# Editing an antibody Fv against UmuD

The target was the error-prone repair protein UmuD from Gammaproteobacteria: MDLNAHCVSHPAATFYLRAEGESMTGVGIFPGDLLVVDKSLTPRHGDVVIALLDGGFTVKTLQLKPRLRLLPANPAFAPIDPSMSLSLELFGVVTHVIGNLRQRDGHSAR

The starting binder was an antibody Fv: VH: EVQLLESGGGLVQPGGSLRLSCAASGLKLSDYSLTWVRQAPGKGLEWVSGISPDGSYTYYADSVKGRFTISRDNSKNTLYLQMNSLRAEDTAVYYCAKASLDASDRGYWGQGTLVTVSS VL: DIQMTQSPSSLSASVGDRVTITCRSSQGIGFILAWYQQKPEKAPQSLIYAASYLQSGVPSRFSGSGSGTDFTLTISNLQPEDFATYYCQQLYVLPLTFGGGTKVEIK

Predicted structure:
């Protein structure tokens, strides 16, 4: 199985980012995981997105209803209200997570 | 009821200075990014400057960069725009606004204050 | 800077008509676009956020659509109070540029 053929629908629009922090562990994204990001997709309600805010890049769940917010998947973290930022660049949609089980620090599912 | 009220506009000579204020009631400004938007007579809207909730991040349109300074005093619930080296093309109604990214009823605009720069 | 091009610059329509206003960005902005209504000598008011979501209190005859570079504001069943100038604004990257405006006149 060619993993690129399986995971990558739009090769020219696909980027890979290393996850940092623990705000998305509730959807199976852990520090050090590789995120497959598709810039060609239009983000929808419930998508996991890479967003650029005034303070830098973040990975969050996009909420469009009842209002625009960026949600963590970890109760230790607060939602981000985009009105606290001047602009909101949605870099891309996270379509796949690739974890390395030998290199995770043993905090999975916490 | 939420109100944003601009003040400090008036007639000024080219090269002069003005300081605009935007005072809020019914809304805690420290929770929001804020902007100044201007509209020259008979023209469209032009974004001027914006500031983050704690004031740590600011941004300016190229047309005003180096001449205008946005600031806020969250203890007074007030937004400011210091305008220096004014030019005739700065003549406009200046609005303060709460950032429009959040779609709730919390998107608010002031009534505007007129700045006239006459040569 | 992202340029926002609105068309038409003005239009005339009758009460009850369906009116369509377009906004095109010079580069992709996803769906991070707002629409505003401005009546003469008044401040703008928010109509639509995120390209297609109505602000609270906005009549359902207003609708927005689009993503990427091409966006549309539609007013169905045009009413006398809809006489105004309409602006789009992208909020994707700084500076947060506006379209040139569309003046809607009722005959």
């Amino acid at each position: 199985m060619d993993l690129n053929a399986h995971c990558v629908s739009h090769p020219a629009a696909t980027f890979y980012l290393r996850a940092e922090g623990e705000s998305m562990t509730g959807v199976g994204i852990f520090p050090g995981d590789l995120l497959v990001v598709d810039k060609s997709l239009t983000p929808r309600h419930g998508d996991v997105v890479i967003a650029l805010l005034d303070g830098g890049f973040t990975v969050k769940t996009l909420q469009l209803k009842p209002r625009l917010r960026l949600l963590p998947a970890n109760p230790a973290f607060a939602p981000i209200d985009p009105s606290m930022s001047l602009s909101l660049e949605l870099f891309g949609v996270v379509t796949h997570v690739i974890g390395n089980l030998r290199q995770r620090d043993g905090h999975s599912a916490r | 009821e939420v109100q944003l009220l601009e003040s400090g506009g008036g007639l000024v000579q080219p090269g002069g200075s003005l300081r605009l204020s935007c005072a809020a009631s019914g809304l805690k400004l420290s929770d929001y990014s804020l902007t100044w938007v201007r509209q020259a007579p008979g023209k469209g809207l032009e974004w001027v400057s914006g500031i983050s909730p704690d004031g740590s991040y600011t941004y300016y349109a190229d047309s005003v960069k180096g001449r205008f300074t946005i600031s806020r005093d969250n203890s007074k619930n007030t937004l400011y725009l210091q305008m220096n080296s004014l030019r005739a093309e700065d003549t406009a109604v200046y609005y303060c606004a709460k950032a429009s990214l959040d779609a709730s009823d919390r998107g608010y605009w002031g009534q505007g204050t007129l700045v006239t720069v006459s040569s | 800077d992202i340029q926002m091009t609105q068309s038409p610059s003005s239009l005339s329509a009758s009460v009850g008509d369906r009116v369509t206003i377009t906004c095109r960005s010079s580069q992709g902005i996803g769906f991070i676009l707002a629409w505003y209504q401005q009546k003469p000598e008044k401040a703008p008011q928010s109509l639509i956020y995120a390209a297609s979501y109505l602000q609270s209190g906005v009549p359902s005859r207003f609708s927005g659509s689009g993503s990427g570079t091409d966006f549309t504001l539609t007013i169905s069943n045009l009413q006398p109070e809809d006489f105004a100038t309409y602006y789009c604004q992208q909020l994707y990257v700084l500076p947060l540029t506006f379209g040139g405006g569309t003046k809607v006149e009722i005959k």

The site centered on target residues Asp81 to Leu90, a stretch offering both hydrophobic side chains and backbone groups for hydrogen bonding. Target Pro43, Asp54 and the segment from Leu62 to Arg69 bordered it. Numbering is sequential along each chain and follows no antibody scheme. None of these binders was made or tested, so every structure and binding effect is a prediction.

1. With light-chain F31S, predicted affinity fell far below that of the starting design. In CDR-L1, the phenylalanine had rested against target Pro43, Leu62, Leu64 and Leu90. The candidate had no reliable modelled complex, probably because a small, polar serine could not cover this hydrophobic patch. The starting design remained the current lead.

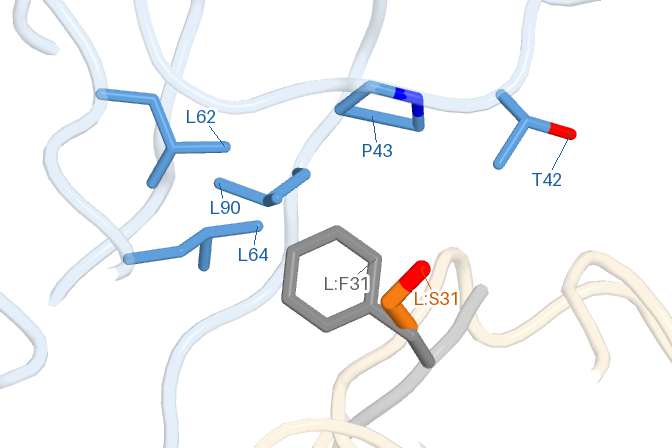
Light-chain F31S is shown with the old side chain in gray, the new one in orange, and target residues including Pro43, Leu62, Leu64 and Leu90 in blue. In every panel, a dashed line is a polar contact in that particular model; a bond that most other predictions lack is treated as absent in the text.

2. For heavy-chain L101E with heavy-chain R106A, the computed verdict was a large loss. The CDR-H3 leucine had touched target Pro82 and Leu88, whereas the arginine had no consistent contact. The candidate could not be placed with confidence and was dropped. Putting a charge among nonpolar groups was a plausible cause, although the edits were not separated.

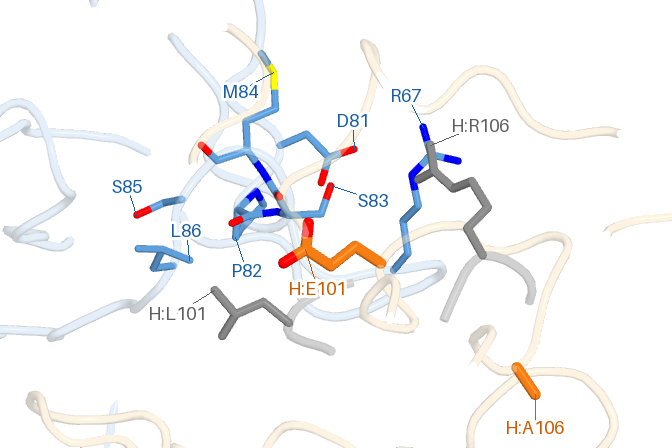
Heavy-chain L101E and R106A are shown with target Arg67 and Asp81 through Leu86.

3. Relative to the current lead, heavy-chain D102N with light-chain Y92R was predicted to leave complex formation about the same. The aspartate had sat near the like charge of target Asp81; asparagine hydrogen-bonded to that residue and to the target Leu68 backbone. The arginine formed a salt bridge with target Glu89 but lost the tyrosine's bond to the target Leu90 backbone. Gains and losses may have cancelled, and neither edit was kept.

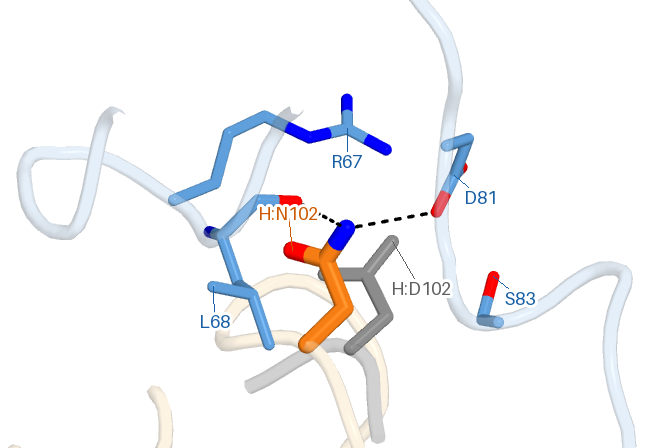
Heavy-chain D102N is shown with target Arg67, Leu68, Asp81 and Ser83.

4. Heavy-chain S52R and L101F together seemed to help predicted binding, and this candidate became the current lead. Where the CDR-H2 serine had lacked a steady partner, arginine reached target Asp54 for a salt bridge and bonded to the target Leu53 backbone. Phenylalanine kept the leucine's contacts and added target Leu68, Ser83, Leu86 and Ser87. Charge pairing, broader packing or both could have been responsible.

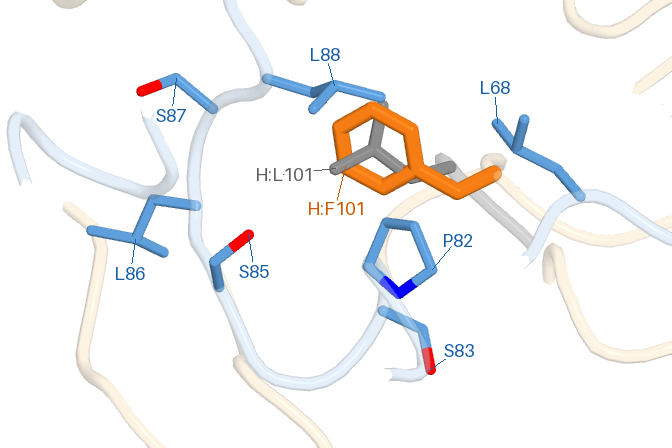
Heavy-chain L101F is shown with target Leu68, Pro82, Ser83 and Ser85 through Leu88.

5. In the candidate carrying heavy-chain S33A and light-chain L96R, the modelled interaction was strengthened, and both edits were carried forward. In CDR-H1, alanine gave up the serine's side-chain hydrogen bonds but kept the backbone bond to target Ser83 and lay against target Met84 and Ser85. In CDR-L3, the leucine had only grazed the target, while arginine pressed against target Leu86 and bonded to its backbone. Arginine's length suits it to reaching a backbone carbonyl, but its separate contribution was unknown.

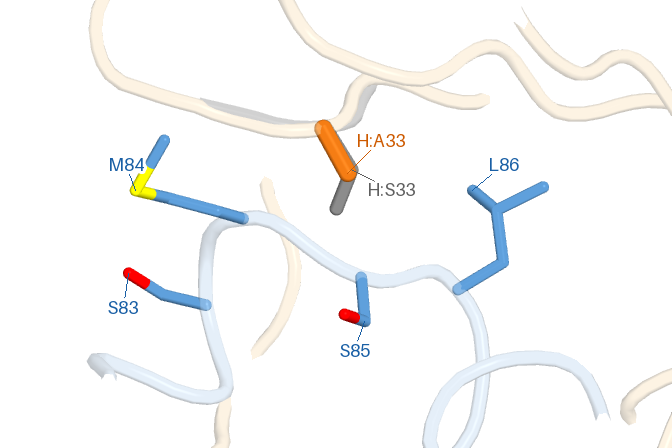
Heavy-chain S33A is shown with target Ser83 through Leu86.

6. With heavy-chain F101T, predicted affinity diminished, so the phenylalanine stayed. The ring had covered target Pro82, Ser83, Ser87 and Leu88, and of these threonine retained only Ser83. A new backbone hydrogen bond with target Leu68 apparently did not repay the lost packing.

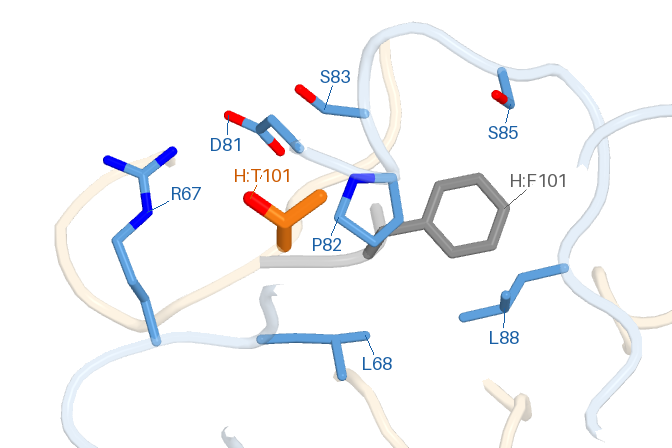
Heavy-chain F101T is shown with target Leu68, Pro82, Ser83 and Leu88.

7. For heavy-chain A33S with light-chain R96F, the computed verdict was a large loss, and no dependable binding arrangement emerged. Phenylalanine could not donate the arginine's hydrogen bond to target Leu86. Because earlier leads had tolerated heavy-chain Ser33, the light-chain edit was the likelier cause, though it was not tried alone. Both edits were discarded.

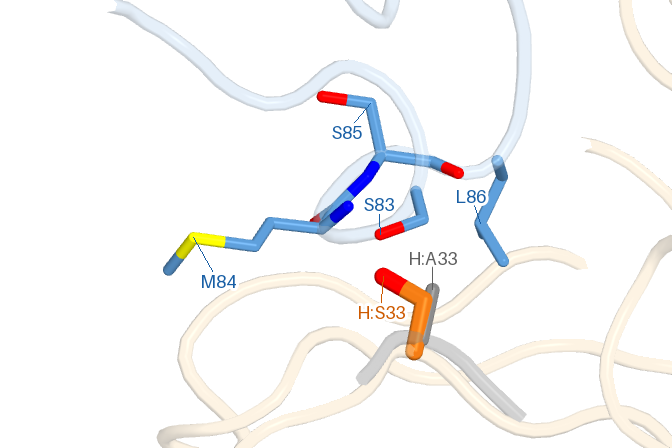
Heavy-chain A33S is shown with target Ser83 through Leu86.

8. Relative to the current lead, heavy-chain A33M with light-chain Y92F was predicted to disfavor complex formation strongly. The candidate's placement was uncertain, and it was set aside. Methionine may have crowded target Met84 and Ser85, where alanine had fitted closely. Phenylalanine also lacked the tyrosine hydroxyl that had bonded to the target Leu90 backbone, so either edit could have been costly.

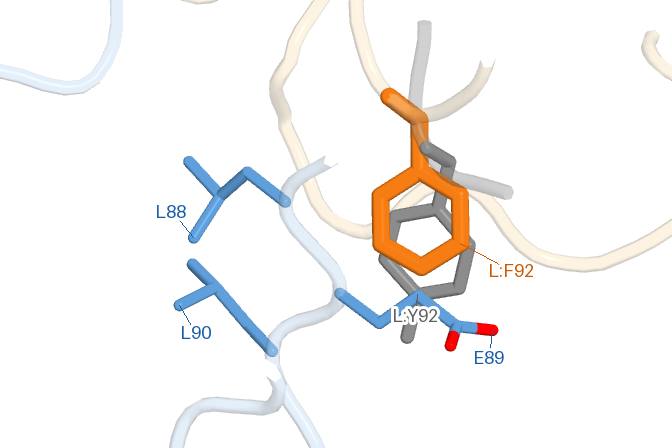
Light-chain Y92F is shown with target Leu88, Glu89 and Leu90.

9. Heavy-chain A33F seemed to hurt predicted binding severely and was not kept. No trustworthy complex was obtained, but this single edit isolated the position. The alanine's backbone had been within bonding distance of target Ser83, which probably left too little room for a ring.

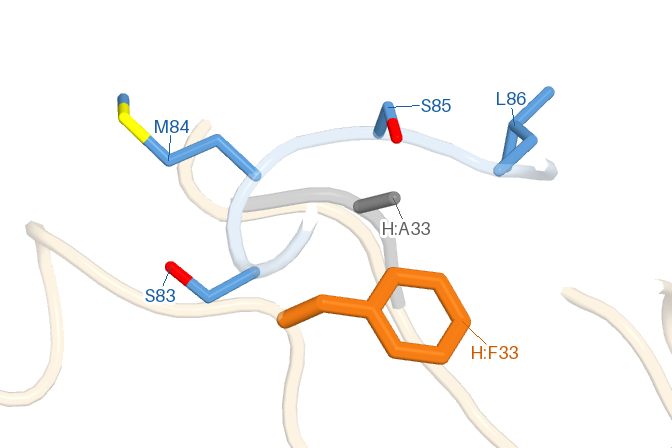
Heavy-chain A33F is shown with target Ser83 through Leu86.

10. In the heavy-chain F101Y candidate, the modelled interaction was strengthened, making it the current lead. Tyrosine still met target Pro82 and Ser83, and it exchanged contacts with target Ser87 and Leu88 for packing and a backbone bond with target Leu68. Neighboring heavy-chain Asp102 gained a salt bridge to target Arg69. Threonine had made the same backbone bond, suggesting that it paid off when a large side chain also packed.

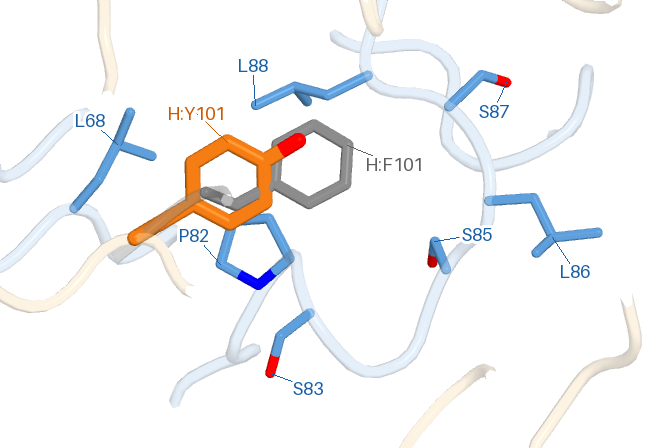
Heavy-chain F101Y is shown with target Leu68, Pro82, Ser83 and Ser85 through Leu88.

11. With light-chain I32W and Y53Q, predicted affinity fell sharply, and the current lead stood. The isoleucine had fitted against target Leu88 and Leu90, while the CDR-L2 tyrosine had merely brushed target Leu64. Tryptophan may have been too bulky, but with paired edits and no reliable complex, that remained an inference.

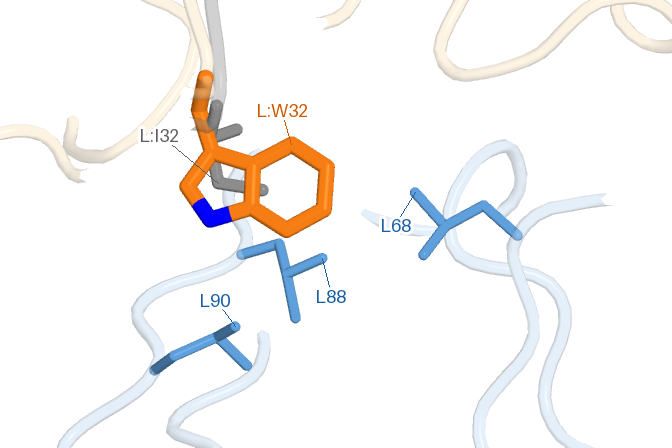
Light-chain I32W is shown with target Leu68, Leu88 and Leu90.

12. For light-chain F31P and R96H, the computed verdict was a large loss, and neither was retained. Proline touched target Leu64 but lost the phenylalanine's contacts with target Pro43 and Leu90. Histidine preserved the bond to the target Leu86 backbone without the arginine's packing. Heavy-chain Ala33 also lost its packing and heavy-chain Asp102 its salt bridge, suggesting a disturbance across the interface.

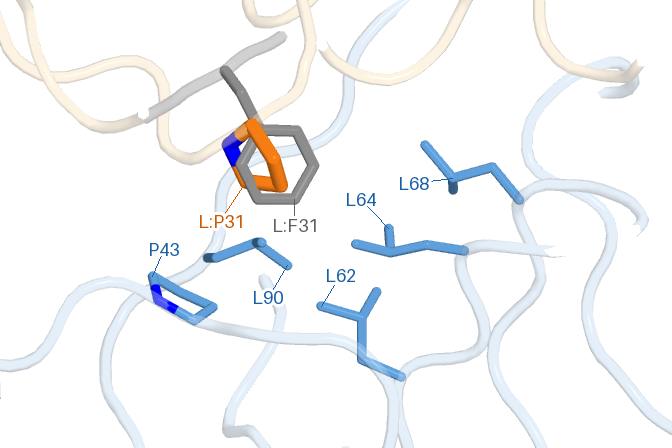
Light-chain F31P is shown with target Pro43, Leu62, Leu64, Leu68 and Leu90.

13. Relative to the current lead, light-chain Y49F and L94G were predicted to disfavor complex formation and were dropped. At the framework position, both tyrosine and phenylalanine only skimmed the target. The CDR-L3 leucine, however, had lain against target Leu86 and Ser87, and glycine scarcely reached the latter. Removing that side chain was the more plausible cost.

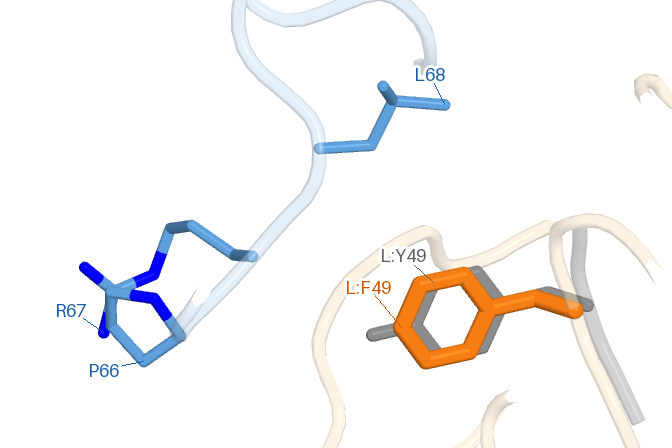
Light-chain Y49F is shown with target Pro66, Arg67 and Leu68.

14. Light-chain F31M and Y92L together seemed to hurt predicted binding, leaving the current lead unchanged. Methionine reached the same hydrophobic residues as phenylalanine. Leucine lost the tyrosine's bonds to the backbone of target Glu89 and Leu90, and light-chain Leu91 lost its backbone bond to target Leu88. Weaker pairing along this strand may have explained the decline, although methionine could have contributed.

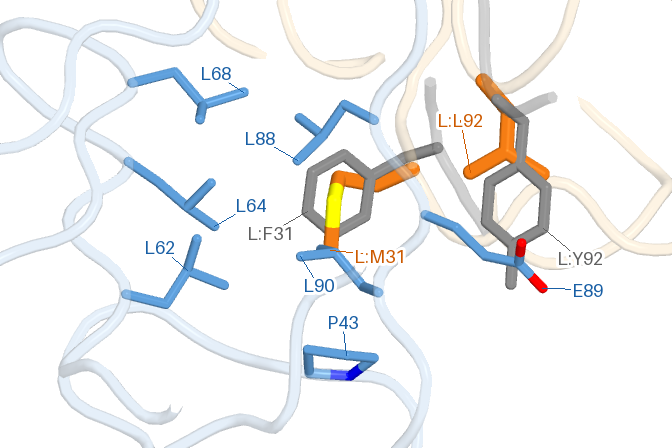
Light-chain F31M and Y92L are shown with target Pro43, Leu64 and Leu88 through Leu90.

15. In the candidate carrying heavy-chain L34I and G50R, the modelled interaction was greatly weakened, and both edits were rejected. Each original residue had made only marginal contact with target Leu86, and the candidate had no well-defined placement, so contacts did not explain the result. Arginine may simply have overfilled the space around the glycine.

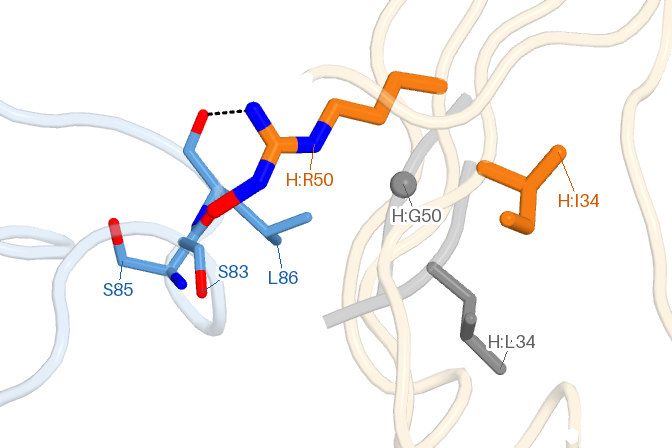
Heavy-chain L34I and G50R are shown with target Ser83, Ser85 and Leu86.

The best design overall was candidate 10, which was predicted to bind far better than the start and had a confidently modelled interface. It carried heavy-chain S33A, S52R and L101Y together with light-chain L96R.

Its sequence was: VH: EVQLLESGGGLVQPGGSLRLSCAASGLKLSDYALTWVRQAPGKGLEWVSGIRPDGSYTYYADSVKGRFTISRDNSKNTLYLQMNSLRAEDTAVYYCAKASYDASDRGYWGQGTLVTVSS VL: DIQMTQSPSSLSASVGDRVTITCRSSQGIGFILAWYQQKPEKAPQSLIYAASYLQSGVPSRFSGSGSGTDFTLTISNLQPEDFATYYCQQLYVLPRTFGGGTKVEIK

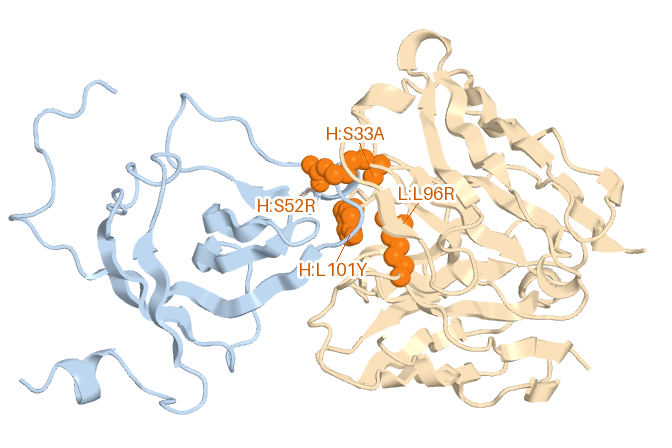
The final complex is shown with the target in pale blue, the binder in pale orange and the side chains that differ from the start as orange spheres.

Against UmuD, the predictions favored hydrophobic packing combined with hydrogen bonds to the target backbone. On the heavy chain, they favored an aromatic residue at 101, preferably tyrosine, against target Leu68 and Pro82, and a small residue at 33 beside target Ser83. Heavy-chain Arg52 and Asp102 complemented the charges of target Asp54 and of target Arg67 and Arg69, respectively, though neither was assessed alone.

On the light chain, the predictions favored a large hydrophobic residue at 31, with phenylalanine faring best. Paired edits also pointed to aliphatic residues at 32 and 94, tyrosine at 92 along target Leu88 to Leu90, and arginine at 96 reaching target Leu86. The clearest changes to avoid were added bulk at heavy-chain 33 and small polar side chains at light-chain 31 or heavy-chain 101.